Biochemist: What is the starting design, and how does it sit on its target?

Structural biologist: It is a nanobody against a GOLD domain-containing protein, possibly just one domain of it, and the predictions give it no reliable placement. Every structure and effect here is computed, and none comes from a binding measurement.

Biochemist: Here are the sequences, numbered sequentially rather than by an antibody scheme.

Target: MKKIALFLVLVVTLFSCTTDNNDRENFNFDILPVESYILPESFKLGETYEIKLKYQRPTSCHIYQGLYYDKNLNTRTIAIQTATKANQVCTLELPPLSEVSFNFLVTATGSYIFKFYKGKDADDKNLFESVEIQVIP

Starting nanobody: DVQLVESGGGVVQPGGSLRLSCVASGYTYGFFFTGWYRQAPGKEREKVAHIFSEDFIEYADSAKGRFTISRDESKNTVYLQMNSLRPEDTAAYYCRAYRFSEGKWYWGQGTLVTVSS

This is the structural model for those sequences.
């Protein structure tokens, strides 16, 4: 009994070590959709705007890790980065909506396109909601 | 296309230090999950360090206490500071990153680190 239990523990630790070569050894990474956002109708060149976002953490163990913010020409792609630590005990209650914001300085004329991550479709492809905001000189 | 370019490798004496850099080209931001791997001749590629955020960093046991991973989002760069280098740290060091906007993993071409007397 004790020798069998020790052998099983050793085998389990070996399998855990082989999974440690994954990029998610002691942490689970999760990108969350932007539930909602507040944008102005237009931007004024040279002004700074606080862009407020709301998102739903799936569990109390999801810890905010900053915004995914991809800048490509006039396009900004935005999602919520979170992590969970392995072997944490999470509450059973769904957390309230979380709020985060960033400051956006308008430095270009024309327009900006904001792409907000909205989750995955049935084919496991990322969905985005795009909003174009004009810049008024 | 996006490319990861490592630099900072070289030849160093045991006990020395090197700082590796990994710069993403083709976009300015968007490093989501970034890490360093290494491969010694005749050996399997192994994890050295991963950074998800300033608060969530993972090190292989062989790197713990000697190596520090960090990033500078303004420069689109991830660093590996390697101190107290040993001959067994001799390897090609590779950067890996995930770009969420594309749903794609990238590998760098590697930078060689040699630790010898």

Each design is compared with the best so far, the reference, and all mutations are in the nanobody. What do p.Tyr29Arg in CDR1, p.Phe56Leu in CDR2 and p.Phe100Thr in CDR3 do together?

Structural biologist: The design ranks lower. It gives up an aromatic ring in each loop, but neither version docks convincingly, so contacts cannot explain the drop.

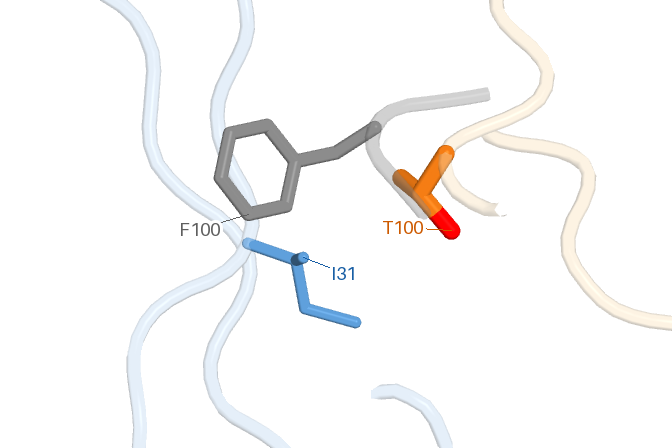
p.Phe100Thr near target Ile31, with the old binder overlaid on the new pose; old side chains are gray, new ones orange and target residues blue. Throughout, dashed lines are the polar contacts of just the one model drawn; only those that persist from model to model count as bonds in the text.

Biochemist: What about p.Phe32Trp in CDR1, with p.Arg99Phe and p.Phe100Tyr in CDR3?

Structural biologist: This underperforms in silico. The loops gain aromatic bulk and lose a positive charge, without finding a definite site.

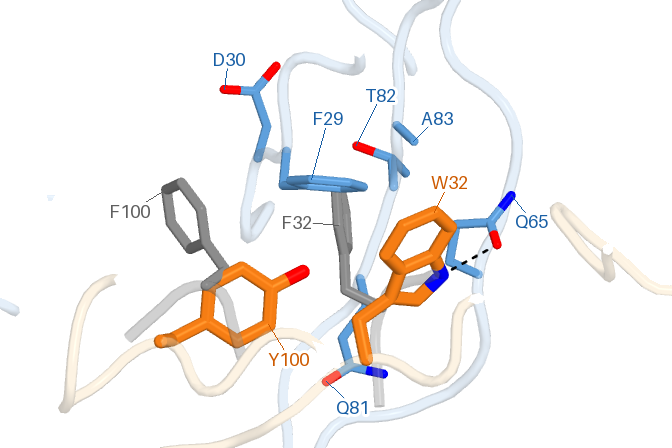
p.Phe100Tyr and p.Phe32Trp, with target Phe29, Gln65 and Gln81.

Biochemist: And p.Phe52Tyr with p.Glu54Leu, both in CDR2?

Structural biologist: Computed binding is about unchanged. Adding a hydroxyl and replacing an acid with a hydrophobic side chain leaves the placement unresolved, and the start remains the reference.

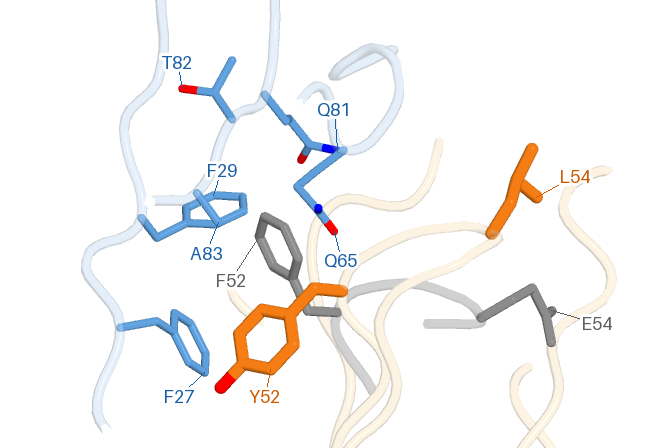
p.Phe52Tyr and p.Glu54Leu, with target Phe27, Phe29 and Gln81.

Biochemist: Suppose p.Phe52Tyr is paired with p.Phe32Leu?

Structural biologist: That ranks about level with the reference. The smaller, nonaromatic residue in CDR1 brings no dependable pose, and neither mutation is kept.

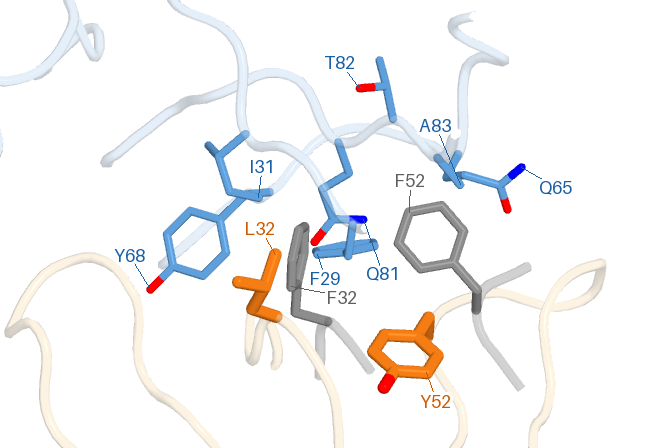
p.Phe32Leu and p.Phe52Tyr, with target Phe29, Ile31 and Tyr68.

Biochemist: How do p.Tyr29Phe, p.Glu58Asp and p.Ser101Arg fare, one in each loop?

Structural biologist: Computed binding goes down. They remove a hydroxyl, shorten an acid and add a long cation, but with the docking uncertain, the cause is unclear.

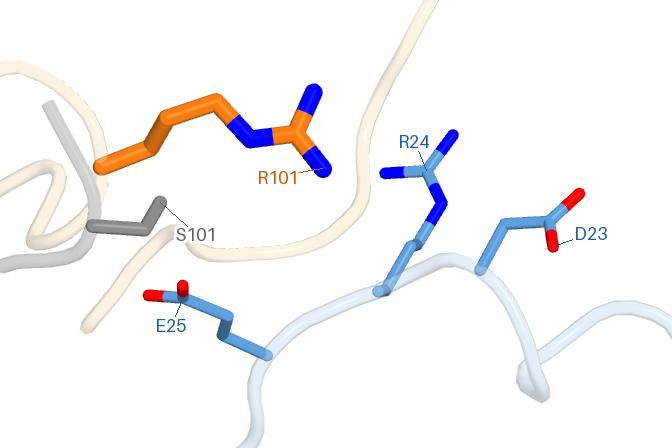
p.Ser101Arg, with target Asp23, Arg24 and Glu25.

Biochemist: What if p.Phe56Leu and p.Glu58Asp are combined in CDR2?

Structural biologist: The pair ranks lower. Both side chains shrink while keeping their general character, and there is still no trustworthy interface to interpret.

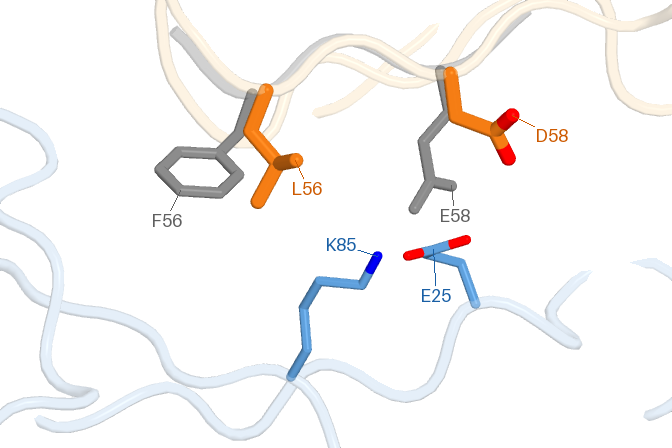
p.Phe56Leu and p.Glu58Asp, with target Glu25 and Lys85.

Biochemist: What happens with p.Arg96His and p.Phe100Tyr in CDR3?

Structural biologist: They underperform in silico, again without a settled pose. Both designs with Tyr100 fall behind, although neither tests it alone.

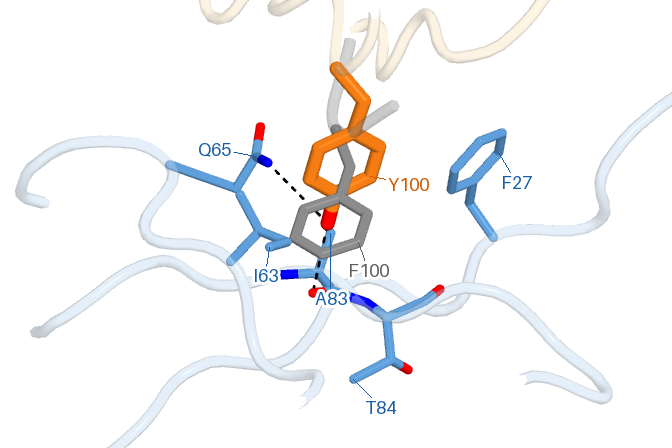
p.Phe100Tyr, with target Phe27, Ile63 and Gln65.

Biochemist: And p.Tyr27Trp and p.Gly30Pro in CDR1, plus p.Ser53Asp in CDR2?

Structural biologist: Computed binding goes down. A larger ring, a stiffer backbone and an extra charge arrive together, and no credible contacts help tell their effects apart.

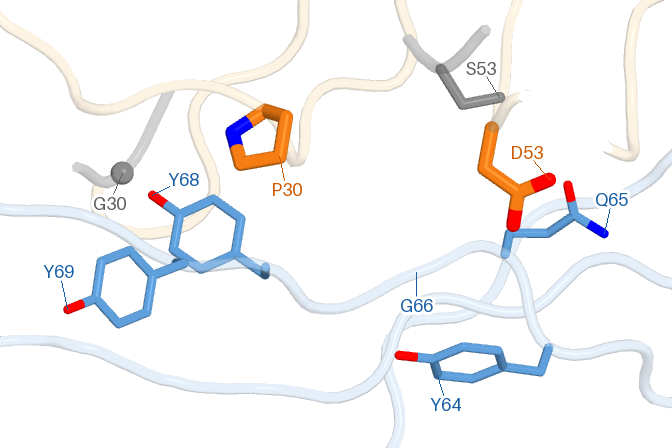
p.Ser53Asp and p.Gly30Pro, with target Gln65, Tyr68 and Tyr69.

Biochemist: What does p.Ser101Pro do alongside p.Phe32Leu and p.Phe52Tyr?

Structural biologist: This design ranks higher and becomes the reference. A defined pose appears: nanobody Leu32 rests against target Gln81, and Tyr52 against target Phe27 and Phe29. Pro101 lies on target Tyr68, and its backbone hydrogen-bonds to target Asn126.

The other two mutations make no difference as a pair, so proline tips the balance in this background. It may stiffen CDR3 while offering its ring to the tyrosine.

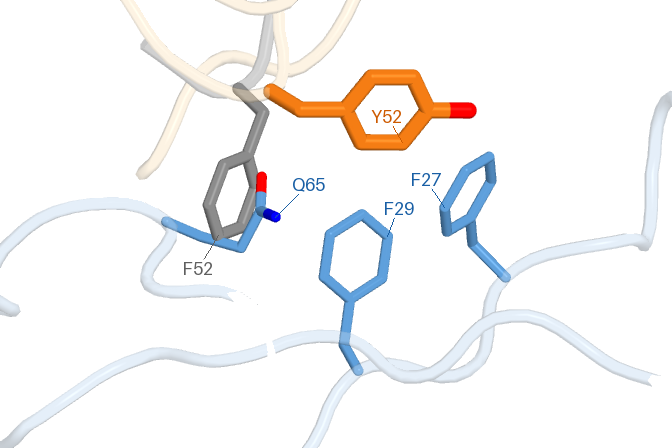
p.Phe52Tyr, with target Phe27, Phe29 and Gln65.

Biochemist: From there, what about p.Gly30Thr alone in CDR1?

Structural biologist: It ranks lower. Nanobody Gly30 only grazes target Tyr68 and Tyr69, and with threonine the pose becomes uncertain. Perhaps this particular arrangement cannot accommodate a branched side chain.

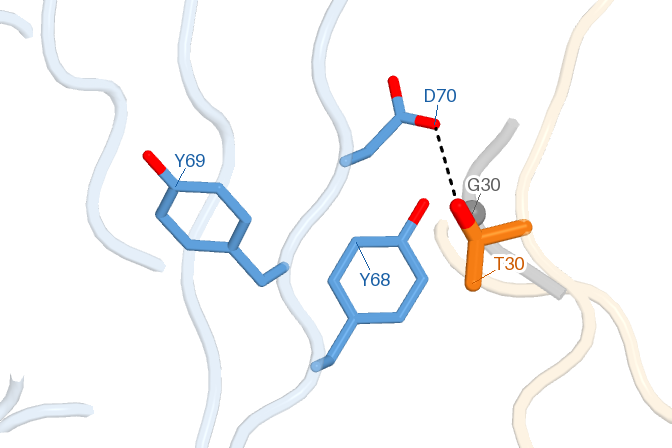
p.Gly30Thr, with target Tyr68, Tyr69 and Asp70.

Biochemist: How about p.Tyr29Ala, p.Tyr52Ile and p.Glu58Leu?

Structural biologist: The design underperforms in silico and loses its clear placement. In the reference, nanobody Tyr29 brushes target Asp70 and Lys71, Glu58 brushes target Phe27, and Tyr52 packs against target Phe27 and Phe29. Losing that aromatic packing is a plausible cause, but it is not tested separately.

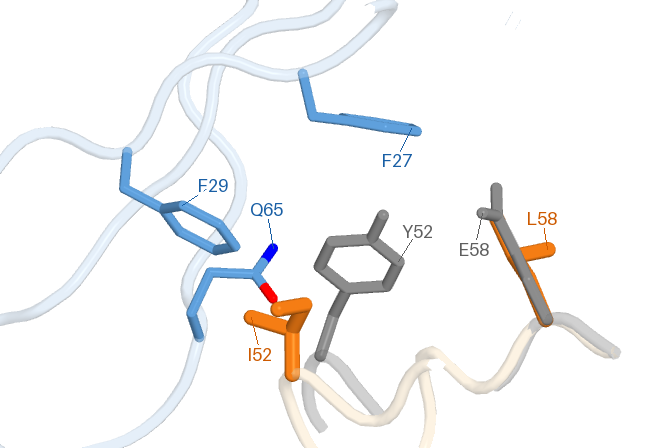
p.Tyr52Ile and p.Glu58Leu overlaid on the earlier pose, with target Phe27, Phe29 and Gln65.

Biochemist: What comes of p.Glu54Leu with the CDR3 mutations p.Arg99Ser and p.Gly103Asp?

Structural biologist: The modelled interface improves greatly, and all three carry forward. The nanobody adopts a different pose. Its Glu54 and Gly103 have no stable partners in the old one; now Leu54 packs against target Gly66 and Gln81, while Asp103 leans on target Asn126 and hydrogen-bonds to its backbone. The salt bridge from nanobody Arg99 to target Asp70 disappears, and Ser99 makes no lasting contact.

Leucine plausibly suits that uncharged patch, and a carboxylate is a good acceptor for a backbone NH. No mutation earns individual credit, though, and Leu54 brings no gain in its earlier pairing with Tyr52.

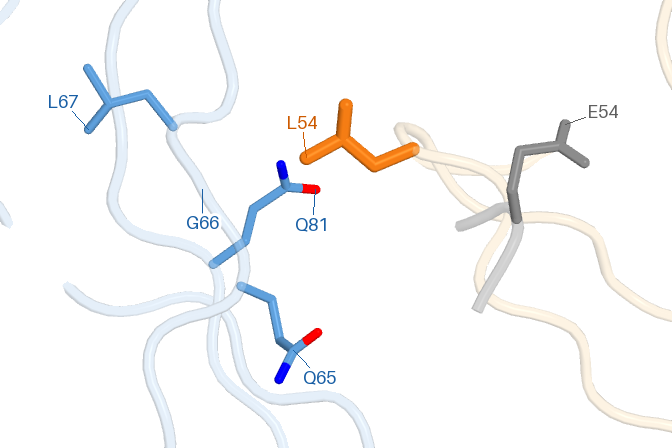
p.Glu54Leu, with target Gly66, Leu67 and Gln81.

Biochemist: And p.Tyr29Phe, p.Leu54Tyr and p.Phe56Ala on that reference?

Structural biologist: The modelled interface deteriorates. The pose shifts, and nanobody Phe56, which covers target Phe27, Asn28, Phe29 and Ala83, gives way to an alanine reaching only Phe29. Nanobody Tyr54 meets target Phe29, Gln65 and Gln81 but leaves Gly66. Position 29 of the nanobody stays marginal, skimming target Tyr68 and Asp70 instead of Asp70 and Asn72.

Target Phe29 also gains nanobody Glu58 as a neighbor and loses Leu32. The missing ring at 56 may matter most, though the mutations are not separated.

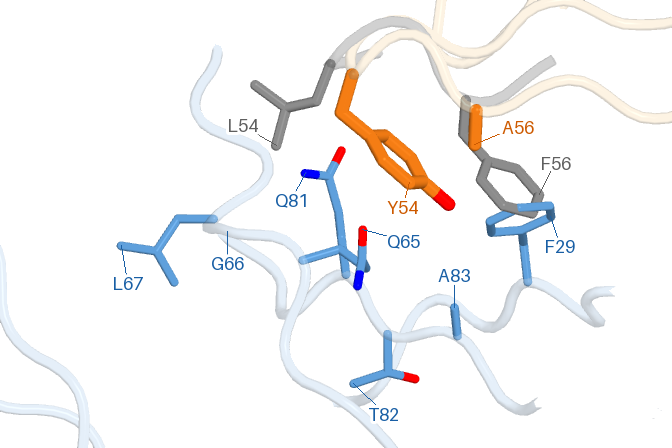
p.Leu54Tyr and p.Phe56Ala, with target Phe29, Gln65, Gln81 and Ala83.

Biochemist: What does p.Gly30Thr do here, together with p.Trp105Ser in CDR3?

Structural biologist: Computed binding goes up sharply, making this the reference. Nanobody Thr30 keeps glycine's backbone hydrogen bonds to target Tyr68 and Asp70, packs against both, and adds another hydrogen bond to Asp70. Nanobody Tyr29 now lies against target Asp70 and bonds to Asn72, while Glu58 bonds to the backbone of target Phe29. Neither tryptophan nor serine at 105 steadily touches the target.

The changed pose may explain why threonine now fits, since the backbone is already anchored where a hydroxyl can reach the acid. An indirect contribution from Ser105 remains possible.

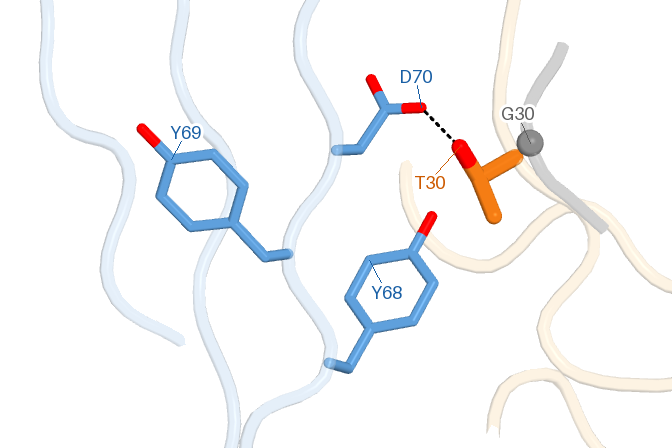
p.Gly30Thr, with target Tyr68, Tyr69 and Asp70, the old binder overlaid on the new pose.

Biochemist: How do p.Leu32Ser, p.Tyr98Gln and p.Phe100Ser compare?

Structural biologist: They rank far lower, and no reliable pose survives. In the reference, nanobody Leu32 packs against target Phe29, Ile31 and Tyr68, and Tyr98 hydrogen-bonds to target Asn126. Nanobody Phe100 contacts target Ile31, Tyr68, Ala79, Tyr117, Asn126 and Phe128, with a backbone bond to Asn126. Serines probably cover this largely hydrophobic surface poorly, but the change at 98 could also account for much of the loss.

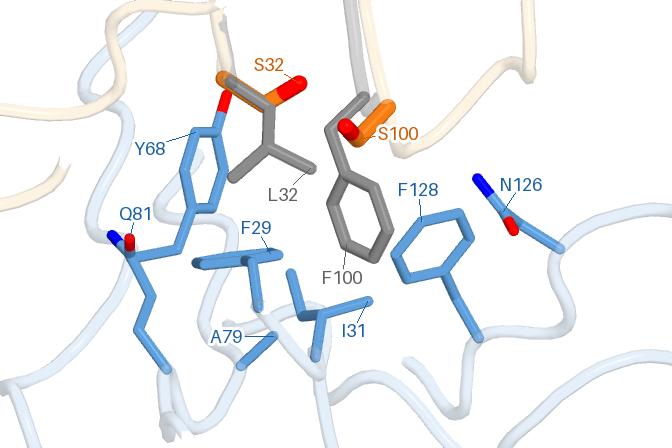
p.Phe100Ser and p.Leu32Ser overlaid on the earlier pose, with target Ile31, Tyr68 and Phe128.

Biochemist: What about p.Tyr98Ile by itself?

Structural biologist: The modelled interface deteriorates severely. Isoleucine cannot make the hydrogen bond to target Asn126 and finds no other steady partner. Nanobody Tyr29 also loses its bond to target Asn72, and Phe56 its packing on target Asn28. Tyrosine's reach and hydroxyl therefore seem to help position the whole binder.

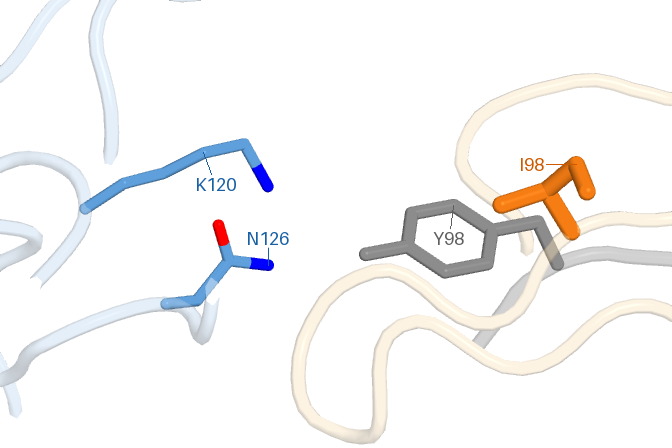
p.Tyr98Ile, with target Lys120 and Asn126.

Biochemist: And p.Phe100Leu?

Structural biologist: It outperforms the reference in silico and is kept. Nanobody Leu100 retains the packing on target Tyr68 and Tyr117 and the backbone bond to Asn126, but no longer packs against Ile31, Ala79, Asn126 or Phe128. The contacts alone do not explain the gain; a smaller hydrophobic side chain may simply sit more easily.

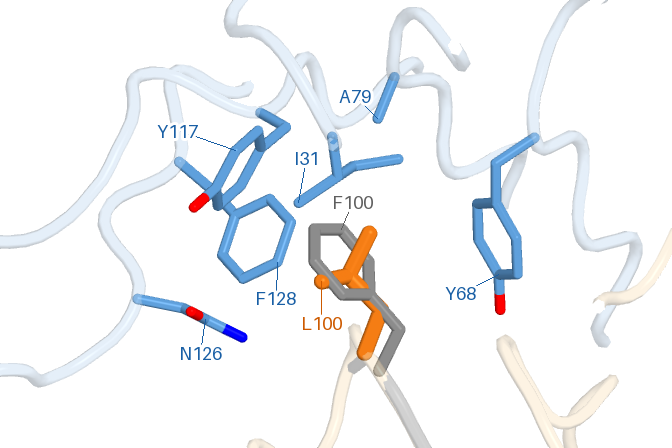
p.Phe100Leu, with target Ile31, Tyr68, Tyr117 and Asn126.

Biochemist: Which design is best overall?

Structural biologist: That one. It ranks far higher than the start and has a confidently predicted interface, carrying p.Gly30Thr, p.Phe32Leu, p.Phe52Tyr, p.Glu54Leu, p.Arg99Ser, p.Phe100Leu, p.Ser101Pro, p.Gly103Asp and p.Trp105Ser.

Final nanobody: DVQLVESGGGVVQPGGSLRLSCVASGYTYTFLFTGWYRQAPGKEREKVAHIYSLDFIEYADSAKGRFTISRDESKNTVYLQMNSLRPEDTAAYYCRAYSLPEDKSYWGQGTLVTVSS

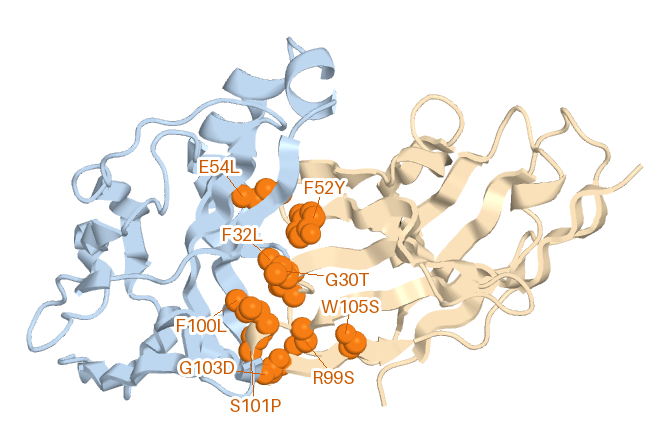
The final complex, with the target pale blue, the binder pale orange and side chains that differ from the start as orange spheres.

Biochemist: So what does this target want from a binder?

Structural biologist: The predictions favor hydrophobic cover across its strands, edged with well-placed hydrogen bonds. Around target Phe29, that means leucine at nanobody position 32 and aromatics at 52 and 56, with Leu54 nearby on target Gly66 and Gln81. Around target Tyr68, they favor leucine over phenylalanine at nanobody position 100, and proline at 101.

On the polar side, nanobody Tyr98, Asp103 and the Leu100 backbone hold target Asn126. Nanobody Thr30 and Tyr29 engage target Asp70 and Asn72, while Ser53 bonds to target Gln81 and Glu58 to the target Phe29 backbone.

The clearest thing to avoid is replacing Tyr98 with an aliphatic residue such as isoleucine. Grouped mutations also argue, less directly, against small polar residues at 32 and 100 and against removing the rings at 52 and 56. Extra bulk or a salt bridge does not guarantee better predicted binding, and threonine at 30 is favored only in the later design, where the loop's backbone is already held against the target.